Swapping side chains on an antibody against a ubiquitin related modifier

The target is the ubiquitin related modifier 1 family protein from Ruminiclostridium papyrosolvens.

Target sequence: MVNVEVSKAICDIGTRQIENSNITISEMLNLLSQESEVFRRNVFTEENEISSHILIFVNSSDYRAKGGADYVLNDNDDIKILALLGGG

Starting antibody Fv, numbered sequentially along each chain: VH: EVQLVESGGGLVQPGGSLRLSCAASGFTLDDYFIHWVRQAPGKGLEWVASIHPRYGIISYADSVKGRFTISADTSKNTAYLQMNSLRAEDTAVYYCARSKPKIIEEELALVPGEFEYWGQGTLVTVSS VL: DIQMTQSPSSLSASVGDRVTITCRASQSIDDLLAWYQQKPGKAPKLLIYSASTLQSGVPSRFSGSRSGTDFTLTISSLQPEDFATYYCQQTYSVLSTFGQGTKVEIK

Backbone model:
Amino acid sequence: MVNVEVSKAICDIGTRQIENSNITISEMLNLLSQESEVFRRNVFTEENEISSHILIFVNSSDYRAKGGADYVLNDNDDIKILALLGGG
Amino acid sequence: EVQLVESGGGLVQPGGSLRLSCAASGFTLDDYFIHWVRQAPGKGLEWVASIHPRYGIISYADSVKGRFTISADTSKNTAYLQMNSLRAEDTAVYYCARSKPKIIEEELALVPGEFEYWGQGTLVTVSS
Amino acid sequence: DIQMTQSPSSLSASVGDRVTITCRASQSIDDLLAWYQQKPGKAPKLLIYSASTLQSGVPSRFSGSRSGTDFTLTISSLQPEDFATYYCQQTYSVLSTFGQGTKVEIK
């Protein structure tokens, strides 16, 4: 079971639990985008790239330190999707 | 002890270029925001640019977008401000400063934090 | 952009006076406001962060307060070394903004 917390500045969906822990960060973001168009617009650019306004933490570490969007979720992972305030 | 030391200031003609350096000691640069703040003679403080090397965050004031580039070399523990297409209104003392980012847990938001350490400044004069 | 409206732009005071400087934010910034002191030819020095928390080594005559988007720096009894320019700064946004400054001068 993986916990995903999302900043209200991105989308007001709160905490989600993901039962399928064998997916990547990229796949997780796509699943949440299918659930919410607001999430998709704030997380992805028109070119389907992850926005530079988004920070993704895996167990309190920036996901880039763990291999980036290809990081495969593990059981008990704590994922936080943060908004950079005011930073374009 | 934490120290920031700016260098690279000088006299330059309009349209010219300069590169400022902010050498850090006593801490690892990539874990902090580094900011450039300038102060024109007799004027107030104006934020110019910020970088957080680990998070890949770079931001610019509108007045310098497209002309200035902030960067960091973590192997040298040094931040840089490349200033191109300089104008008379860019004349100022340029400070670098450090802040520790803060996470607002309720908001899941990252904010820059207070500028706790400043360098001594380096003067840039843009004049014919 | 978050605008910080600082007042007054200057004031004259005597040693021992109580001095009050205010900043107003153009939107909510929570308590994410810092105050700096700057003396001529020197870099700014952090006095207060998070609106009311005193930085280590700063004398207790300095205090900060918040009411909504209005922020106040108070010097309870002005000392000779306090004649300087003071700036507020919102630390909410990475697009950082300072107040225009308040010069505190000898009367």

All structures here are computed, and every change in binding is a prediction rather than a measurement.

What does heavy-chain A109V do to the starting design? It is predicted to boost binding, and becomes the reference for the next step. This CDR-H3 residue rests against the target's L85 before and after, while heavy-chain V111 loses its contact there. Valine probably offers that leucine more nonpolar surface than alanine can.

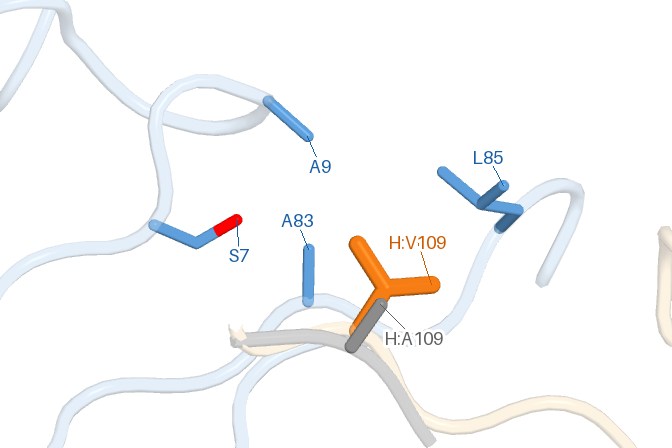
Heavy-chain A109V near the target's A83 and L85, with the old side chain gray, the new one orange and target residues blue. Here and below, any dashes link polar atoms that lie close in one sampled model; the text follows the consensus of the predictions, so the two can differ.

How about heavy-chain L108M/L110I with light-chain L95P? Together they are predicted to boost binding, and all three join the reference. Heavy-chain M108 keeps the leucine's contacts, and heavy-chain I110 adds packing on the target's L84 and a backbone hydrogen bond with its L85. Light-chain P95 gives up contact with the target's G86, while heavy-chain I58 and S59 engage the target's S52 and H53. This step alone cannot say which swap deserves credit.

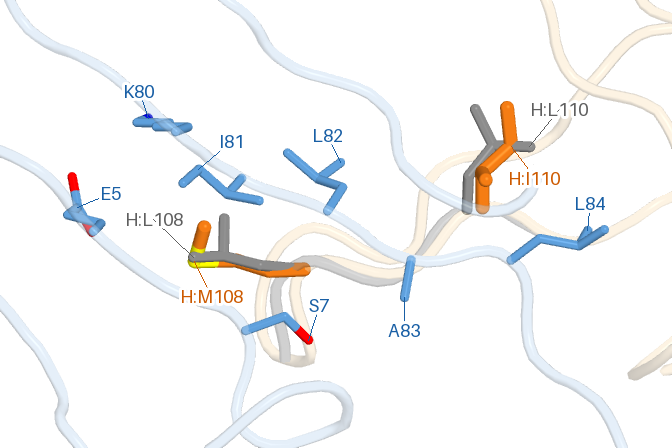
Heavy-chain L108M/L110I with the target's E5, S7, L82, A83 and L84.

Does light-chain V94I, in CDR-L3, make a difference? The swap is predicted to diminish binding. Like valine, isoleucine lies against the target's L84 and forms backbone hydrogen bonds with its L85 and G87. However, heavy-chain I58 loses its backbone pairing with the target's S52, and heavy-chain S59 its packing on the target's H53. The extra carbon may nudge the target away from CDR-H2.

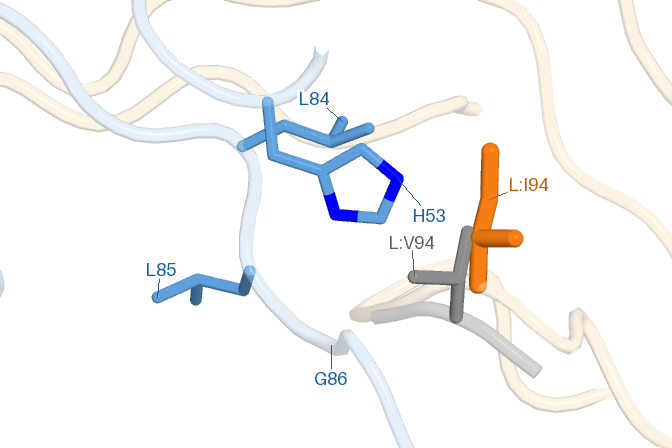
Light-chain V94I beside the target's H53, L84, L85 and G86.

What happens with heavy-chain S59R? Predicted binding is greatly diminished. The serine in CDR-H2 touches and hydrogen-bonds to the target's H53. Arginine does both and also bonds to the target's S52, but heavy-chain I58 loses its own bonds to that residue, and heavy-chain I103 leaves the target's F57. The long side chain seems to make its new contacts at its neighbors' expense.

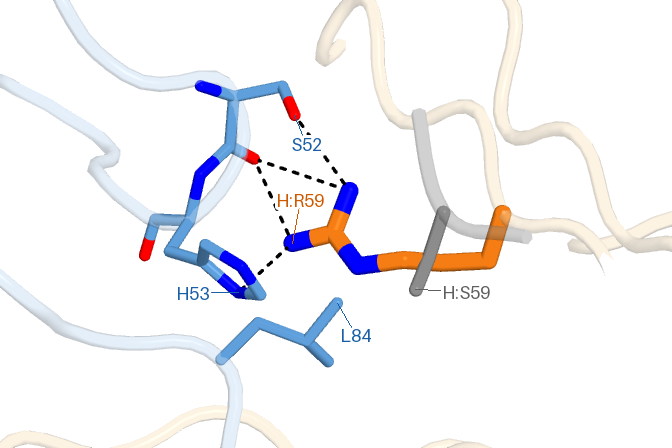
Heavy-chain S59R with the target's S52, H53 and L84.

Where does heavy-chain R54W/I57N/M108Y lead? It is predicted to diminish binding sharply, and the complex can no longer be modelled with confidence. In the reference, heavy-chain R54 only grazes the target, I57 covers the target's L84, and M108 nestles among the target's E5, V6, S7, K80 and L82. Putting a polar group on L84 or a ring in that niche could be costly, but the effects cannot be separated.

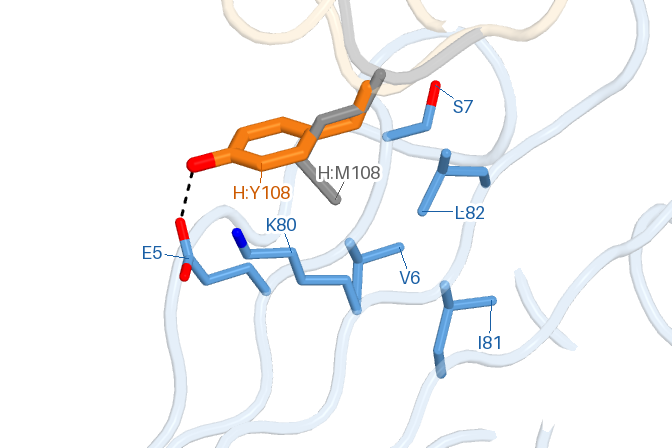
Heavy-chain M108Y among the target's E5, V6, S7, K80 and L82.

What comes of heavy-chain G56P in CDR-H2? This one is predicted to diminish binding severely. Both glycine and proline merely brush the target's S52 and R64, yet heavy-chain S59 loses its hydrogen bond to the target's H53, and heavy-chain I103 comes off the target's F57. Proline's ring restricts the backbone, so it may distort the loop.

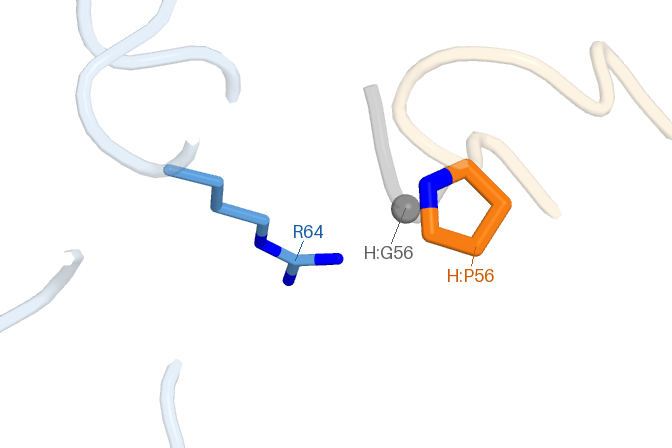
Heavy-chain G56P near the target's R64.

Does side-chain shape matter in heavy-chain I103L? The swap is predicted to diminish binding. Isoleucine at this CDR-H3 position leans on the target's F57, whereas leucine meets the target's L82 instead. The two are equal in size, so the branching presumably steers the side chain toward a less favorable partner.

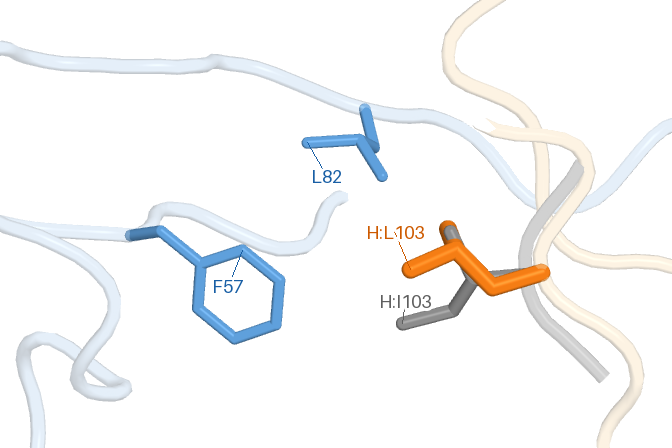
Heavy-chain I103L with the target's F57 and L82.

What about removing a charge with heavy-chain E107Q? Predicted binding stays about the same, and the reference keeps glutamate. Either residue hydrogen-bonds to the target's S7 through its backbone, which may be why the charge counts for little.

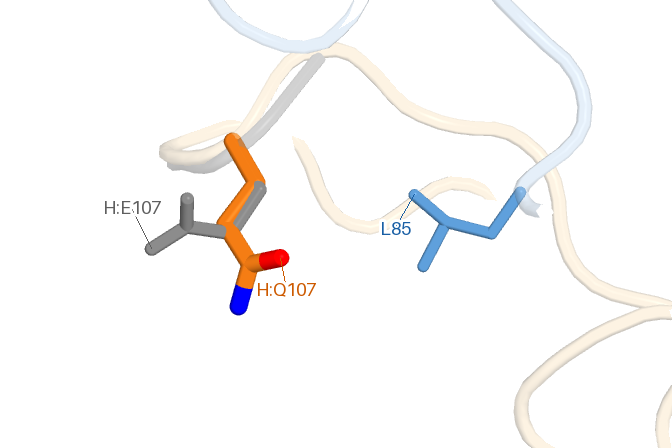
Heavy-chain E107Q with the target's L85.

How does heavy-chain I110Y fare? It is predicted to diminish binding by a wide margin. Tyrosine keeps the backbone bonds with the target's A83 and L85 and the contact with its L84, adding packing on its L55 and A83 and a hydrogen bond to its H53 backbone. Meanwhile, heavy-chain I58 and S59 lose contacts with the target's S52 and H53. The ring likely crowds the space where CDR-H2 meets the target.

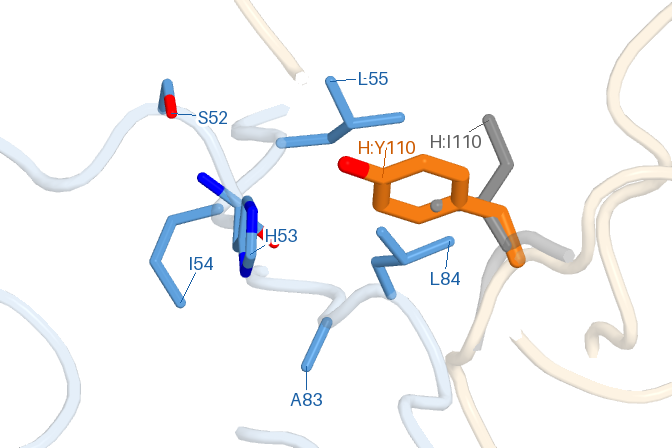
Heavy-chain I110Y among the target's S52, H53, L55, A83 and L84.

And light-chain V94L? Leucine is predicted to diminish binding. It still touches the target's L84 and pairs with the L85 backbone, but drops valine's bond to the target's G87. Heavy-chain Y55, I57 and I58 also lose contacts, with the target's D62, L84 and S52 respectively. As with isoleucine, the site appears short of room for anything larger than valine.

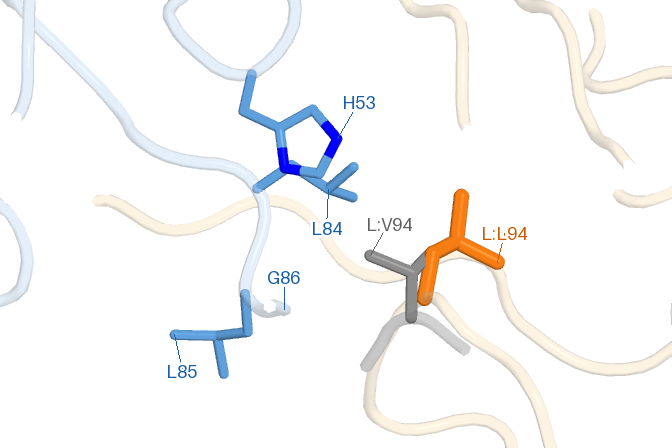
Light-chain V94L beside the target's H53, L84, L85 and G86.

What follows from heavy-chain Y55K with light-chain Q27L/S93W? The combination is predicted to diminish binding steeply. Heavy-chain Y55 spreads across the target's L55, F57 and D62; lysine forms a salt bridge with D62 but abandons F57. Light-chain W93 extends the serine's contact from the target's L85 to its G86 and G87, and light-chain L27 just reaches the target's G88. Heavy-chain I58, S59 and I103 all lose contacts. The missing tyrosine ring is a plausible cause, though no swap is isolated.

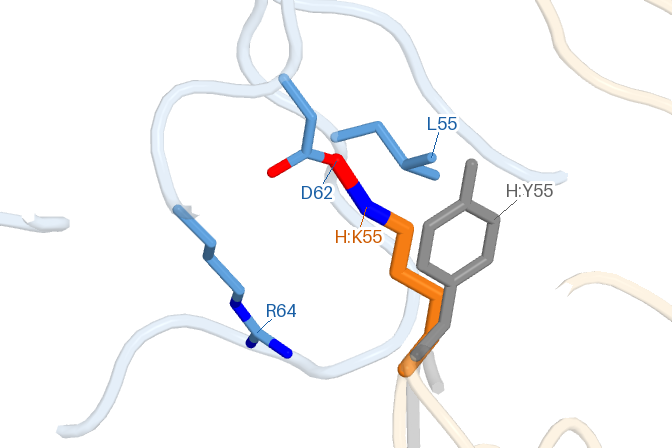
Heavy-chain Y55K with the target's L55, D62 and R64, the earlier binder laid onto the new pose.

What is the effect of heavy-chain F33A/E107N with light-chain S93P? Binding is predicted to be much diminished, and no reliable arrangement of the complex emerges. Beforehand, heavy-chain F33 in CDR-H1 skims the target's L84, heavy-chain E107 bonds to the target's S7, and light-chain S93 touches the target's L85. Removing a ring or inserting a proline could unsettle the loops, but the cause remains open.

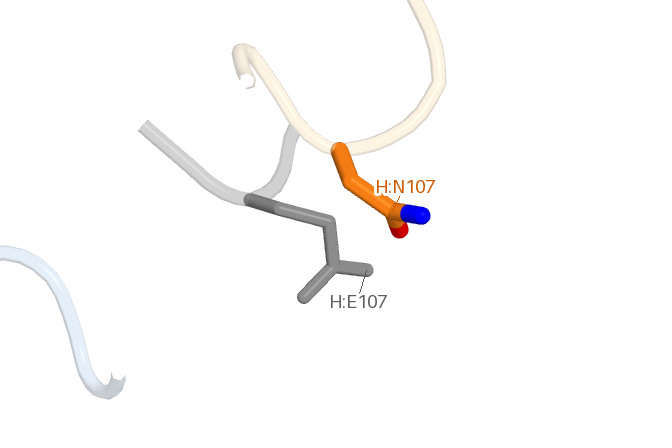
Heavy-chain E107N, with the variant laid onto the earlier design's pose and no target residue close enough to draw.

What does heavy-chain R54L do alone? It is predicted to leave binding essentially unchanged, so the reference stands. Arginine and leucine alike hardly reach the target's D62 and R64, suggesting that the positive charge contributes little here.

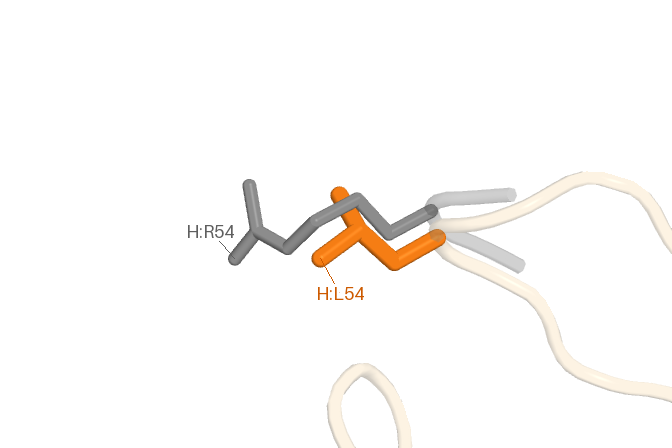
Heavy-chain R54L, with no target residue close enough to draw.

How does the design respond to heavy-chain F33K/R54S/V111I? The trio is predicted to diminish binding drastically, leaving no trustworthy model of the complex. All three original residues contact the target only faintly, with heavy-chain F33 near the target's L84 and V111 near its L84 and L85, so contacts do not explain the result. The phenylalanine may support the binding loops, but it is never changed alone.

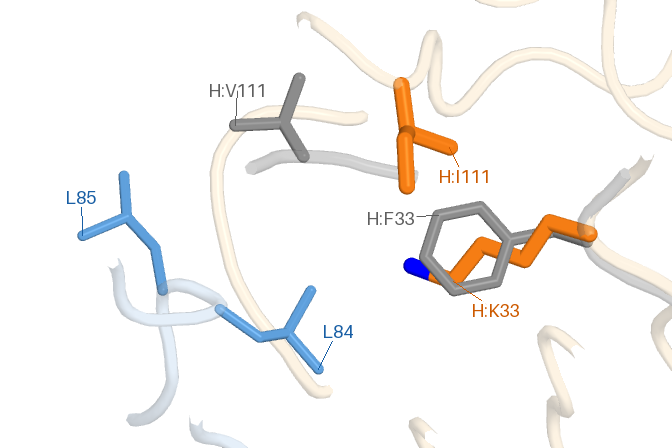
Heavy-chain F33K/V111I near the target's L84 and L85, with the variant laid onto the earlier design's pose.

What about a polar side chain, through heavy-chain I58N? Little changes in predicted binding, and isoleucine stays. Asparagine preserves the backbone bonds to the target's S52 and adds a side-chain bond to it, while heavy-chain I57 slips off the target's L84. The gain and loss may cancel, or the backbone may simply be what matters here.

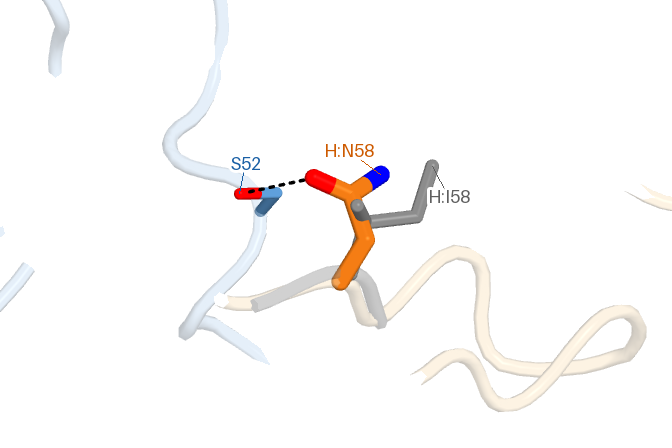
Heavy-chain I58N beside the target's S52.

What if heavy-chain M108L restores the original residue? The reversal is predicted to boost binding, and becomes the reference. Both residues fit among the target's E5, V6, S7, K80 and L82, with backbone bonds to its S7 and A83. The contacts show no difference, though leucine's less flexible side chain may settle in more easily. This implies that the earlier triple swap owed its gain to heavy-chain L110I, light-chain L95P or both.

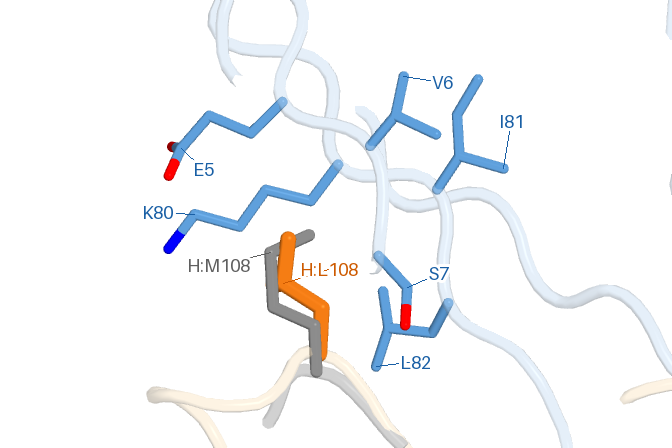
Heavy-chain M108L among the target's E5, V6, S7, K80 and L82.

How does light-chain V94I behave in this reference? Once more it is predicted to diminish binding. Its own contacts with the target's L84, L85 and G87 persist, but heavy-chain I57, I58 and V111 lose contacts with the target's L84, S52 and L85 respectively. That again suggests a small increase in bulk shifts the wider interface.

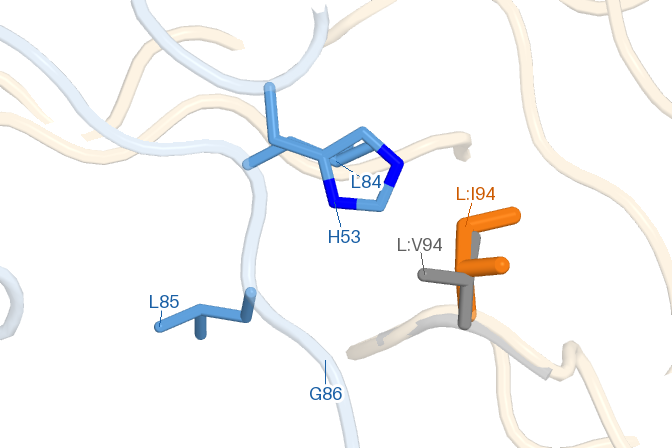
Light-chain V94I with the target's H53, L84, L85 and G86.

What does a ring bring in heavy-chain G56F? Predicted binding holds roughly level, and the swap is not kept. Phenylalanine lies against the target's R64, which glycine scarcely touches, and heavy-chain I57 gains contact with the target's H53, while heavy-chain S59 loses its hydrogen bond there. Since bulk is tolerated, proline's penalty probably comes from its backbone constraint.

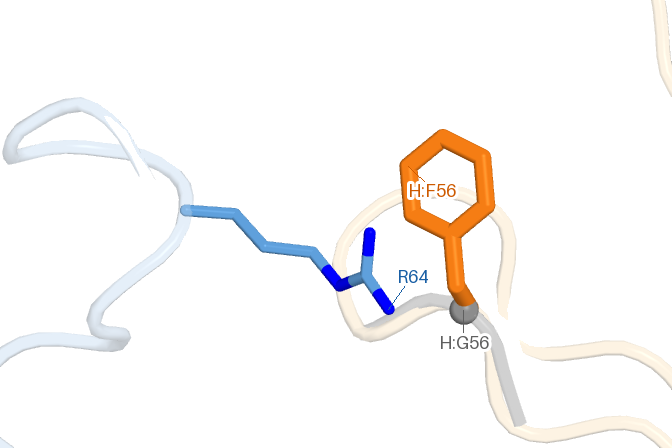
Heavy-chain G56F near the target's R64.

The best design carries heavy-chain A109V/L110I and light-chain L95P, and together these are predicted to boost binding greatly over the start, with a confidently modelled interface.

Its sequence is: VH: EVQLVESGGGLVQPGGSLRLSCAASGFTLDDYFIHWVRQAPGKGLEWVASIHPRYGIISYADSVKGRFTISADTSKNTAYLQMNSLRAEDTAVYYCARSKPKIIEEELVIVPGEFEYWGQGTLVTVSS VL: DIQMTQSPSSLSASVGDRVTITCRASQSIDDLLAWYQQKPGKAPKLLIYSASTLQSGVPSRFSGSRSGTDFTLTISSLQPEDFATYYCQQTYSVPSTFGQGTKVEIK

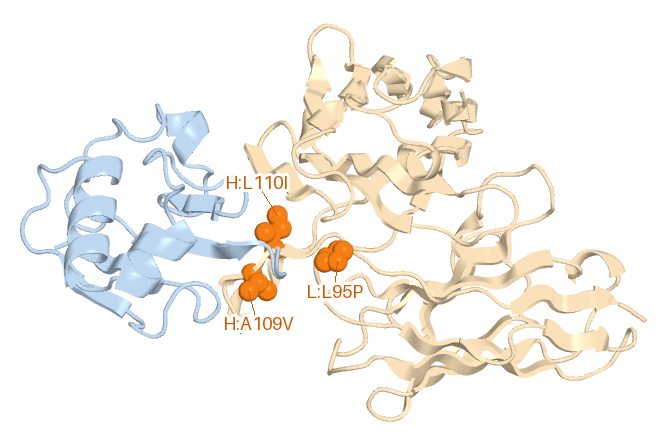
The whole final complex, with the target pale blue, the binder pale orange and side chains that differ from the start as orange spheres.

For this target, the predictions favor a binder that pairs with the backbone from A83 to G87 and covers the nearby leucines with modest aliphatic side chains. Heavy-chain 108 prefers leucine to methionine in the niche between the target's E5 and L82, heavy-chain 109 prefers valine to alanine against the target's L85, and heavy-chain I110 and light-chain V94 sit against the target's L84. On the adjoining surface, the best design keeps heavy-chain Y55 over the target's L55 and F57, isoleucine at heavy-chain 103 against F57, and the heavy-chain I58 backbone and small S59 beside the target's S52 and H53.

Heavy-chain 54, 56, 58 and 107 each accept a single swap with little predicted change. The predictions argue against proline at heavy-chain 56 and against extra bulk at heavy-chain 59, heavy-chain 110 or light-chain 94, where larger side chains repeatedly come with lost contacts between CDR-H2 and the target.